Q: The target is a glycosyltransferase family 2 protein from Microcoleaceae, possibly just one domain of it: MPTISVIIPAYNAQKTIQETINSVLNQTFSDFELIVINDGSQDSTLEIVSSISDRRMRVYSYPNAGPQKSRNRGIAQATGEYVSFLDADDLWRADKLEAQLQALQGNSQAAVAYSWTDYINESGQYFGYPCCPGAGG

The starting binder is a nanobody, numbered sequentially along its chain: QVQLQESGGGLVQAGGSLRLSCAASAALSRFIAMGWYRQAPGKERAAAAAAFSDGGTEAADSVKGRFTISRDNAKNTVYLQMNSLKPEDTAVYYCAALSFGPLAKLYWGQGTQVTVSS

How does it sit?

A: All structures and outcomes here are computed, with nothing measured experimentally. The binder's CDR3 loop pairs backbone to backbone with target Glu81 and Val83, along a strand edge, and its Leu103 nestles among target Ile4, Tyr82, Ser84, Gln100, Leu101 and Leu104. CDR2 lies against the target helix running from Lys69 to Ala76. Each step starts from the template, the best design so far.

Q: Would replacing aspartate 54 with tyrosine make the binder better?

A: Probably not; it looks worse. In CDR2, tyrosine keeps the hydrogen bond to target Asn72 and adds packing there and on Gln68. But binder Glu58 loses its salt bridge to target Arg73 and its contact with Ala76, which may outweigh the gain.

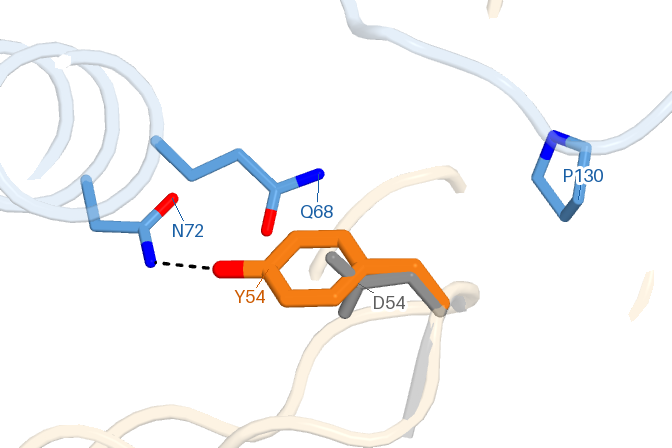
Aspartate 54 to tyrosine near target Gln68 and Asn72, with the old binder overlaid on the new pose, the old side chain gray, the new orange and target residues blue. Dashes in these pictures mark polar contacts in a single prediction; the text goes by what most predictions agree on, which may be fewer bonds.

Q: Tell me if phenylalanine 52 to leucine, with leucine 103 to threonine, compromises binding.

A: Yes, predicted binding is severely compromised. Binder Phe52 rests on target Asn72 and Ile75, and Leu103 fills a largely hydrophobic pocket. Shrinking both plausibly removes too much nonpolar surface, but no reliable pose emerges to confirm that.

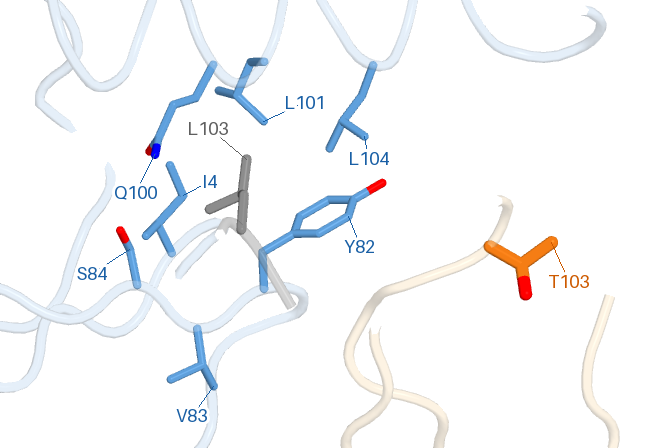
Leucine 103 to threonine, overlaid on the template's pose, near target Ile4, Tyr82 and Leu104.

Q: Is the glycine 101 to phenylalanine variant worse at binding than the template?

A: Yes, it is predicted to be worse. This CDR3 glycine makes no lasting target contact, and the variant's placement is uncertain. The loop may need glycine's flexibility or small size.

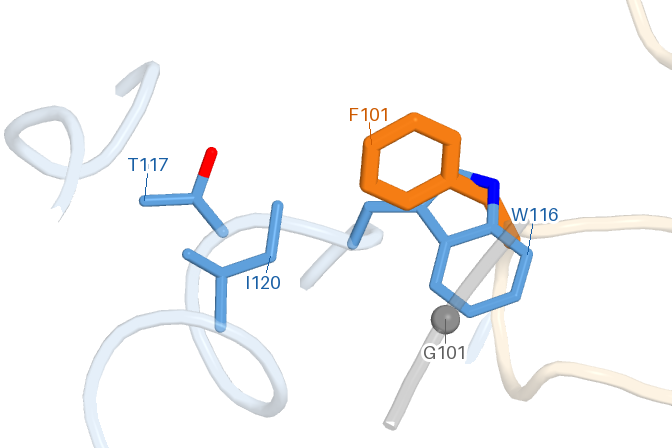
Glycine 101 to phenylalanine, overlaid on the template's pose, near target Trp116, Thr117 and Ile120.

Q: Explain whether serine 99 to aspartate, with glycine 101 to arginine, gains or loses affinity.

A: It loses predicted affinity. Neither original CDR3 residue holds the target steadily, and the charged pair yields no dependable pose, so contacts cannot explain the loss.

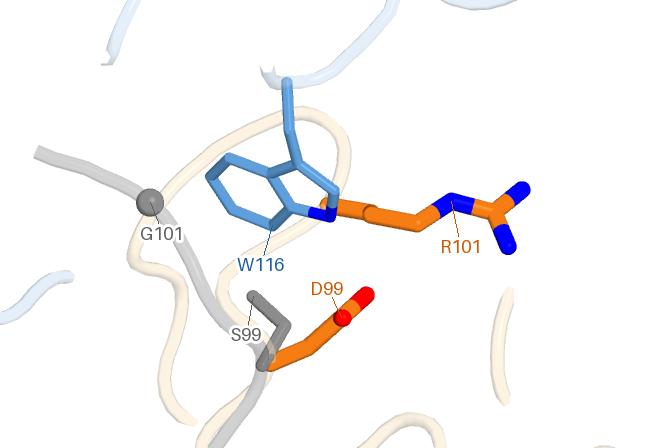
Serine 99 to aspartate and glycine 101 to arginine, overlaid on the template's pose, near target Trp116.

Q: Would changing leucine 106 to phenylalanine improve the binder?

A: Probably, yes. This CDR3 position keeps its backbone bond to target Glu81, while its packing moves from Gly80 to Ala78 and Val83, nonpolar surfaces that suit a ring. Binder Ile32 and Phe100 also gain target Tyr126 and Phe127, respectively, though binder Trp108 leaves target Met1. This becomes the template.

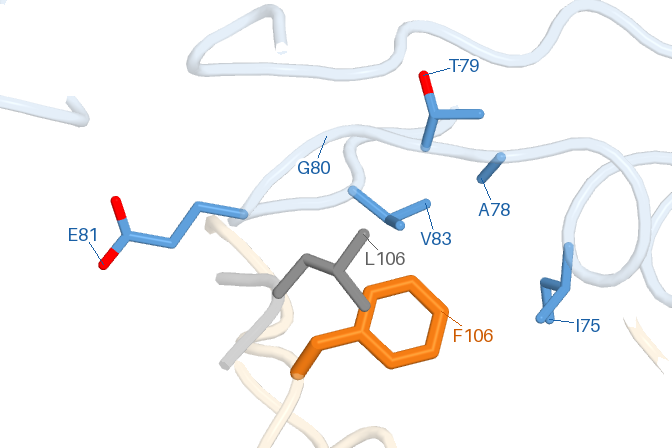
Leucine 106 to phenylalanine near target Ala78, Gly80, Glu81 and Val83.

Q: Tell me if lysine 105 to arginine weakens binding.

A: No, predicted binding is about the same. Either positive side chain in this CDR3 position forms a salt bridge with target Glu81 and leans on Tyr82. The template keeps lysine.

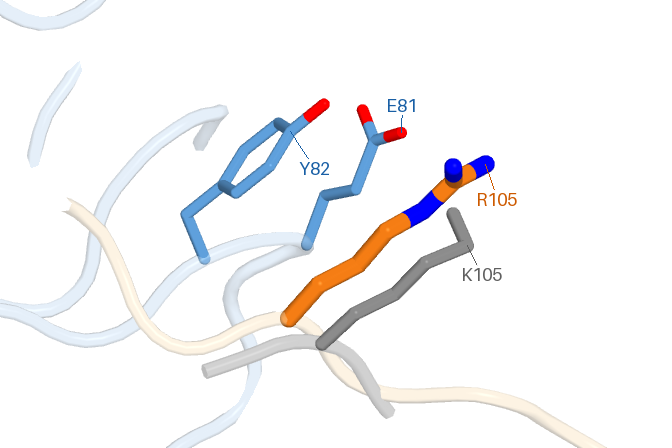
Lysine 105 to arginine beside target Glu81 and Tyr82.

Q: Is the variant with glycine 101 to valine and alanine 104 to isoleucine a worse binder?

A: Yes, it is predicted to be far worse. Binder Gly101 only grazes target Tyr119, while Ala104 pairs its backbone with target Val83. Branched side chains may crowd or stiffen the loop, though without a trustworthy pose that remains a guess.

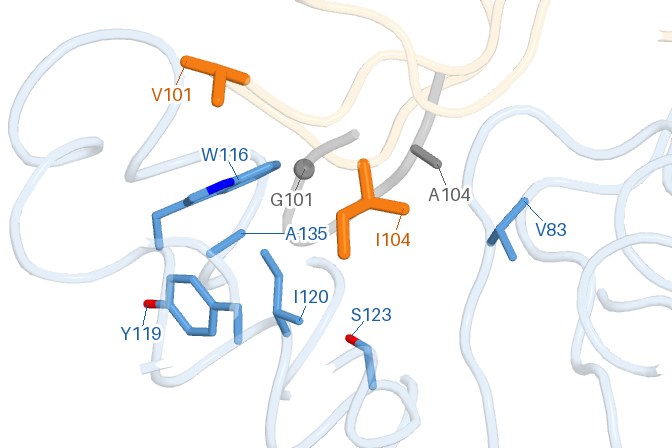
Glycine 101 to valine and alanine 104 to isoleucine, with target Val83, Trp116 and Tyr119.

Q: Explain whether phenylalanine 106 to isoleucine gains or loses affinity.

A: It loses affinity in the prediction. Isoleucine retains the backbone bond to target Glu81 and the packing on Ala78 and Val83, and even adds packing on Glu81. The contacts offer no clear reason for the drop.

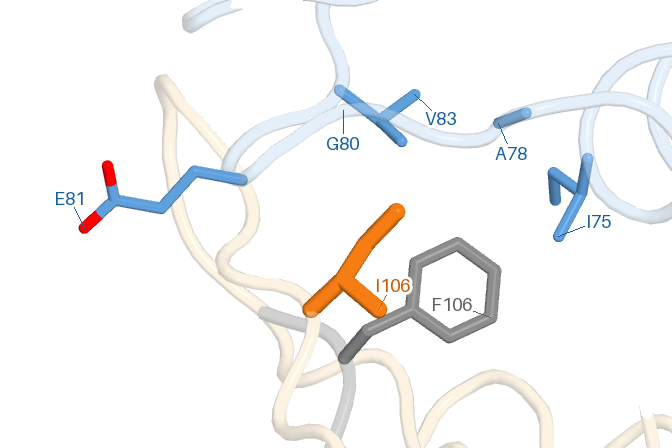
Phenylalanine 106 to isoleucine near target Ala78, Glu81 and Val83.

Q: Would serine 53 to leucine, with phenylalanine 106 to arginine, make the binder better?

A: Probably, yes. In CDR2, Leu53 reaches target Phe127, where serine had no stable contact. Binder Arg106 trades the ring's packing for hydrogen bonds to the backbone of target Ala78 and Gly80, whose loop carbonyls should suit its donor groups, and stays paired with Glu81. Binder Phe100 also gains target Ser123. Either replacement could be responsible, and both enter the template.

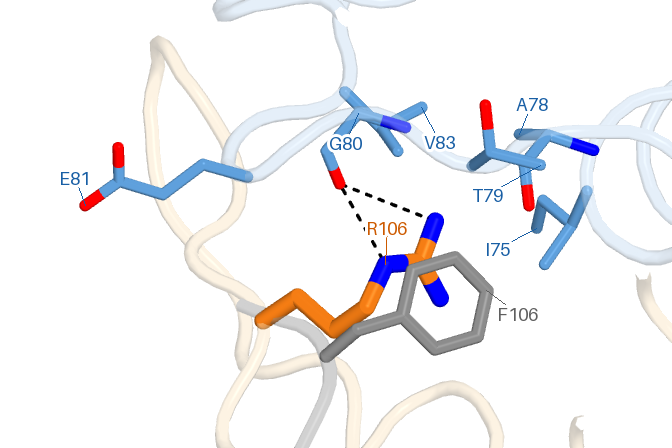
Phenylalanine 106 to arginine near target Ala78, Gly80 and Glu81.

Q: Tell me if glutamate 58 to aspartate, with leucine 103 to tyrosine, compromises binding.

A: Yes, the computed loss is large. The shorter acid in CDR2 loses the salt bridges to target Lys69 and Arg73. Binder Tyr103 hydrogen-bonds to target Gln100 but gives up the hydrophobic Ile4 and Leu101. Both changes could contribute.

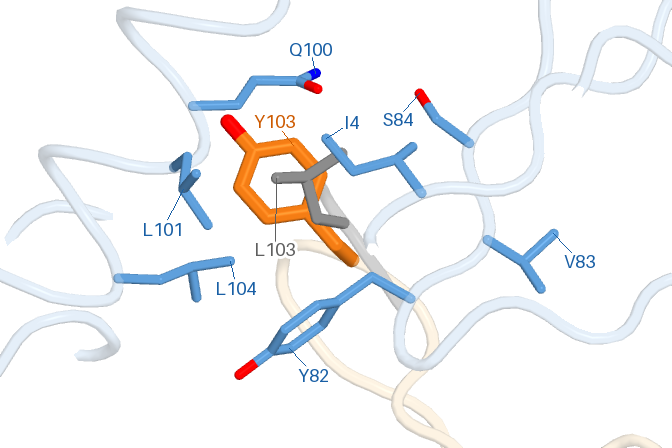
Leucine 103 to tyrosine near target Ile4, Tyr82, Gln100 and Leu104.

Q: Is the leucine 103 to phenylalanine variant worse than the template?

A: Yes, it is expected to bind less well. The ring keeps leucine's partners and adds target Ser84 and Leu97, but binder Ile32 and Phe100 lose target Tyr126 and Ser123, respectively. Extra bulk in the pocket may unsettle contacts elsewhere.

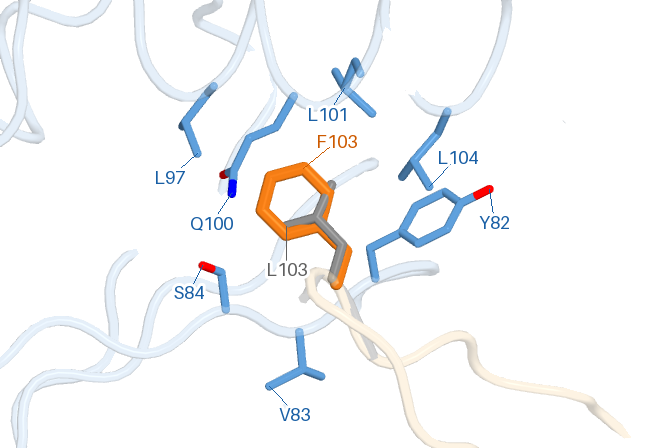
Leucine 103 to phenylalanine among target Tyr82, Ser84, Leu97 and Leu101.

Q: Explain whether alanine 104 to valine gains or loses affinity.

A: It loses a great deal of predicted affinity. Valine keeps both the backbone bond and the packing with target Val83, yet binder Phe100 comes away from target Tyr119 and Ser123. Branching beside the strand may distort CDR3, which would also fit the earlier isoleucine variant.

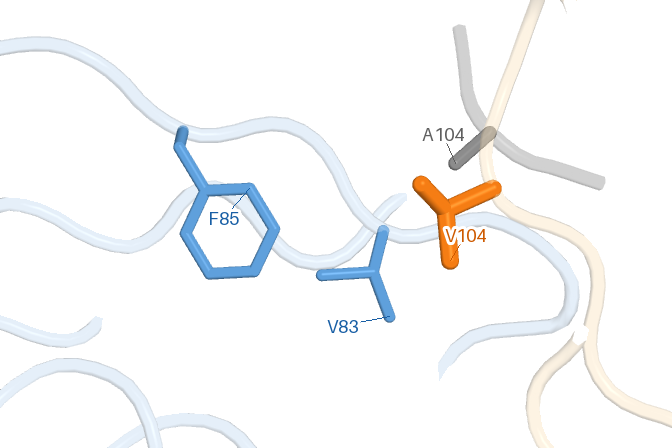
Alanine 104 to valine beside target Val83 and Phe85.

Q: Would leucine 103 to isoleucine, with arginine 106 to serine, improve the binder?

A: Probably not; it looks far worse. Binder Ile103 picks up target Ser84 but misses Leu101, and binder Ser106 keeps the hydrogen bond to target Gly80 but not the one to Ala78. The whole pose shifts, and the two effects cannot be separated.

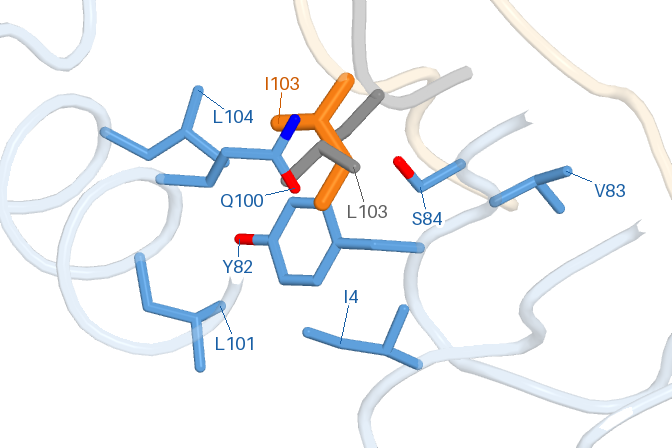
Leucine 103 to isoleucine among target Ile4, Tyr82, Ser84 and Leu101.

Q: Tell me if glutamate 58 to aspartate, with leucine 98 to tryptophan, harms binding.

A: Yes, modelled binding falls sharply. Binder Asp58 again forms no salt bridges, only brushing target Arg73 and Ala76. In CDR3, Trp98 covers target Ile75 and Val83 as leucine does, but binder Ala104 loses its packing on Val83. Lost charge pairing is a likely contributor, and crowding may add to it.

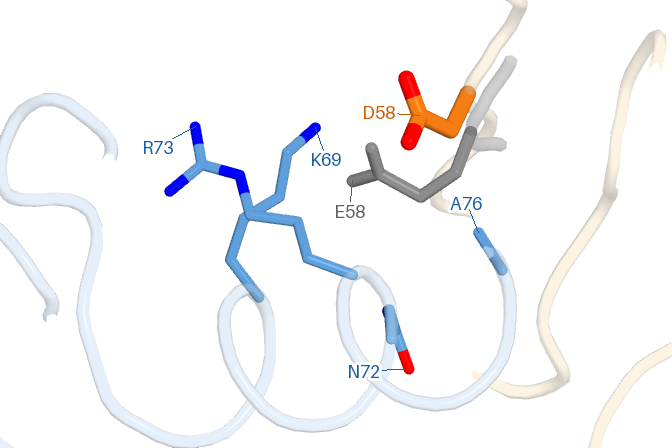
Glutamate 58 to aspartate near target Lys69, Arg73 and Ala76.

Q: Is the variant with leucine 98 to glycine and proline 102 to aspartate a poorer binder?

A: Yes, far poorer by prediction. Glycine abandons the hydrophobic patch of target Ile75 and Val83. At binder position 102, both residues touch the target only lightly, but losing proline may loosen CDR3. Binder Arg106 also loses its bond to target Gly80.

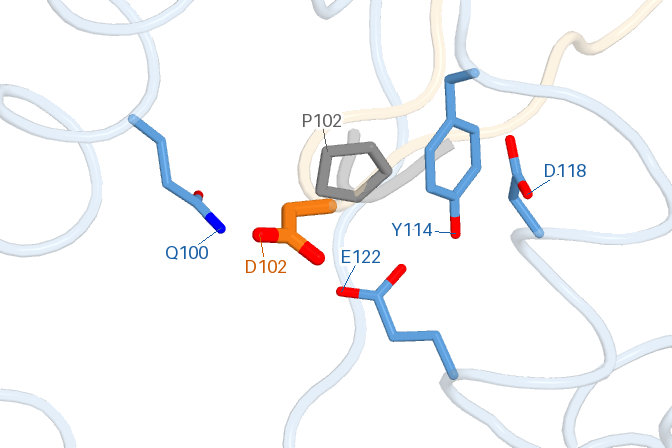
Proline 102 to aspartate near target Gln100, Tyr114 and Glu122.

Q: Explain whether phenylalanine 52 to tyrosine, with phenylalanine 100 to leucine, gains or loses affinity.

A: It is predicted to lose affinity. Binder Tyr52 keeps its packing and adds a hydrogen bond to the backbone of target Asn72, but binder Leu100 fails to hold target Tyr119 and Ser123. Binder Thr57 also loses its bond to target Lys69, and binder Glu58 some packing, so either replacement may be at fault.

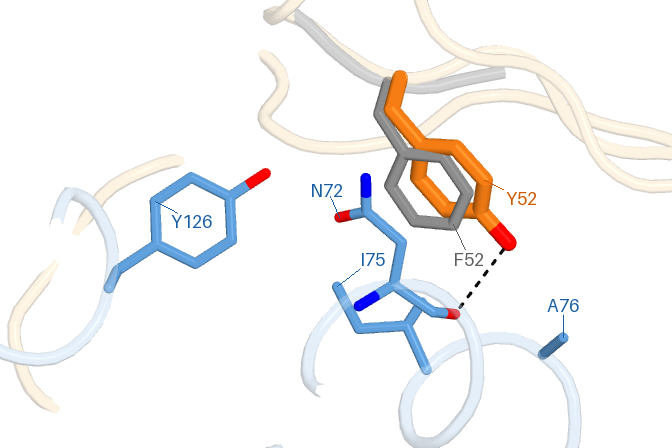
Phenylalanine 52 to tyrosine near target Asn72, Ile75 and Ala76.

Q: Would changing arginine 106 to leucine make the binder better?

A: Probably not; it looks far worse. Leucine lies against target Ala78, Thr79 and Gly80 and keeps the backbone pairing with Glu81, but its side chain cannot donate hydrogen bonds. Since binder Leu53 is still present, this suggests that arginine's bonds to the target loop matter in their own right.

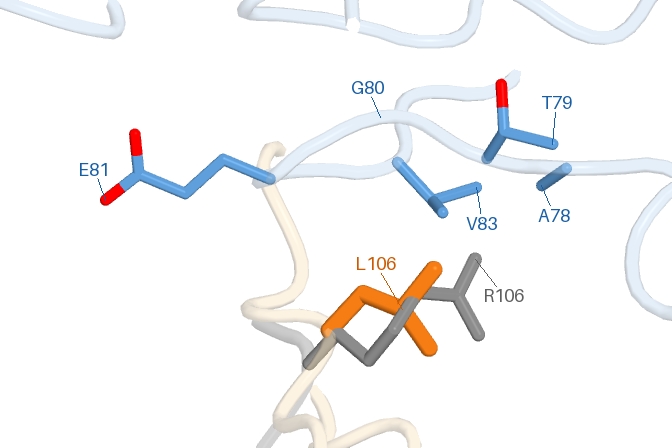
Arginine 106 to leucine near target Ala78, Thr79 and Gly80.

Q: Tell me if phenylalanine 52 to leucine, with lysine 105 to arginine, compromises binding.

A: Yes, predicted binding is much weaker. Binder Leu52 keeps target Asn72 but loses Ile75, and binder Arg105 keeps target Tyr82 but here lacks the Glu81 salt bridge. Arginine alone was neutral in an earlier template, which points tentatively to the missing ring.

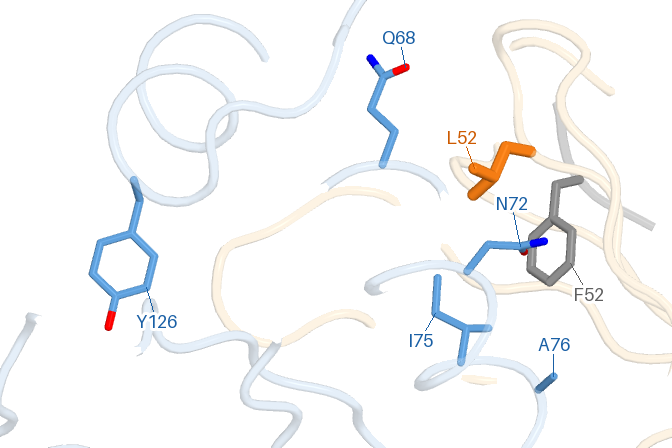
Phenylalanine 52 to leucine near target Asn72, Ile75 and Tyr126.

Q: Which design comes out best overall?

A: The one carrying serine 53 to leucine and leucine 106 to arginine. It is predicted to bind far better than the start, with a confidently modelled interface. Its sequence is: QVQLQESGGGLVQAGGSLRLSCAASAALSRFIAMGWYRQAPGKERAAAAAAFLDGGTEAADSVKGRFTISRDNAKNTVYLQMNSLKPEDTAVYYCAALSFGPLAKRYWGQGTQVTVSS

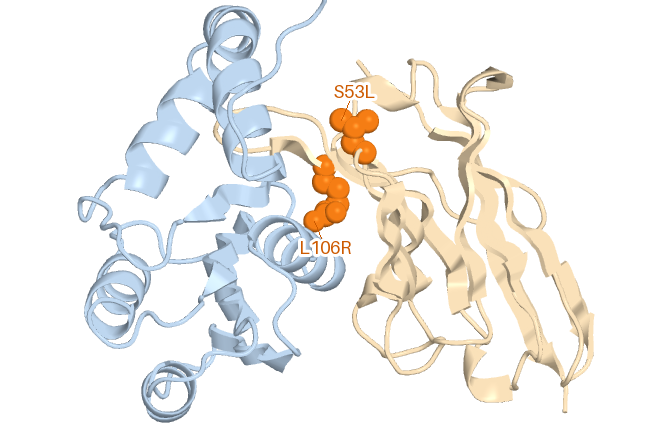
The final complex, with the target pale blue, the binder pale orange and side chains that differ from the start as orange spheres.

Q: What does this target want from a binder?

A: The predictions favor a CDR3 paired with the target's backbone at Glu81 and Val83. Along it, they favor leucine at binder position 103 for the hydrophobic pocket, a small alanine at 104, a positive charge at 105 for target Glu81, and arginine at 106 to bond with the backbone of target Ala78 and Gly80.

On less direct evidence from paired replacements, they favor a ring at binder position 52 and leucine at 98 against target Ile75, leucine at 53 against target Phe127, and phenylalanine at 100 against target Tyr119 and Ser123. At binder position 58, glutamate has the length to reach target Lys69 and Arg73.

They disfavor replacing binder Gly101, branching at 104, rings at 103, tyrosine at 54 and a shorter acid at 58. Extra contacts at one position often come with losses elsewhere, so each replacement is best judged across the whole interface.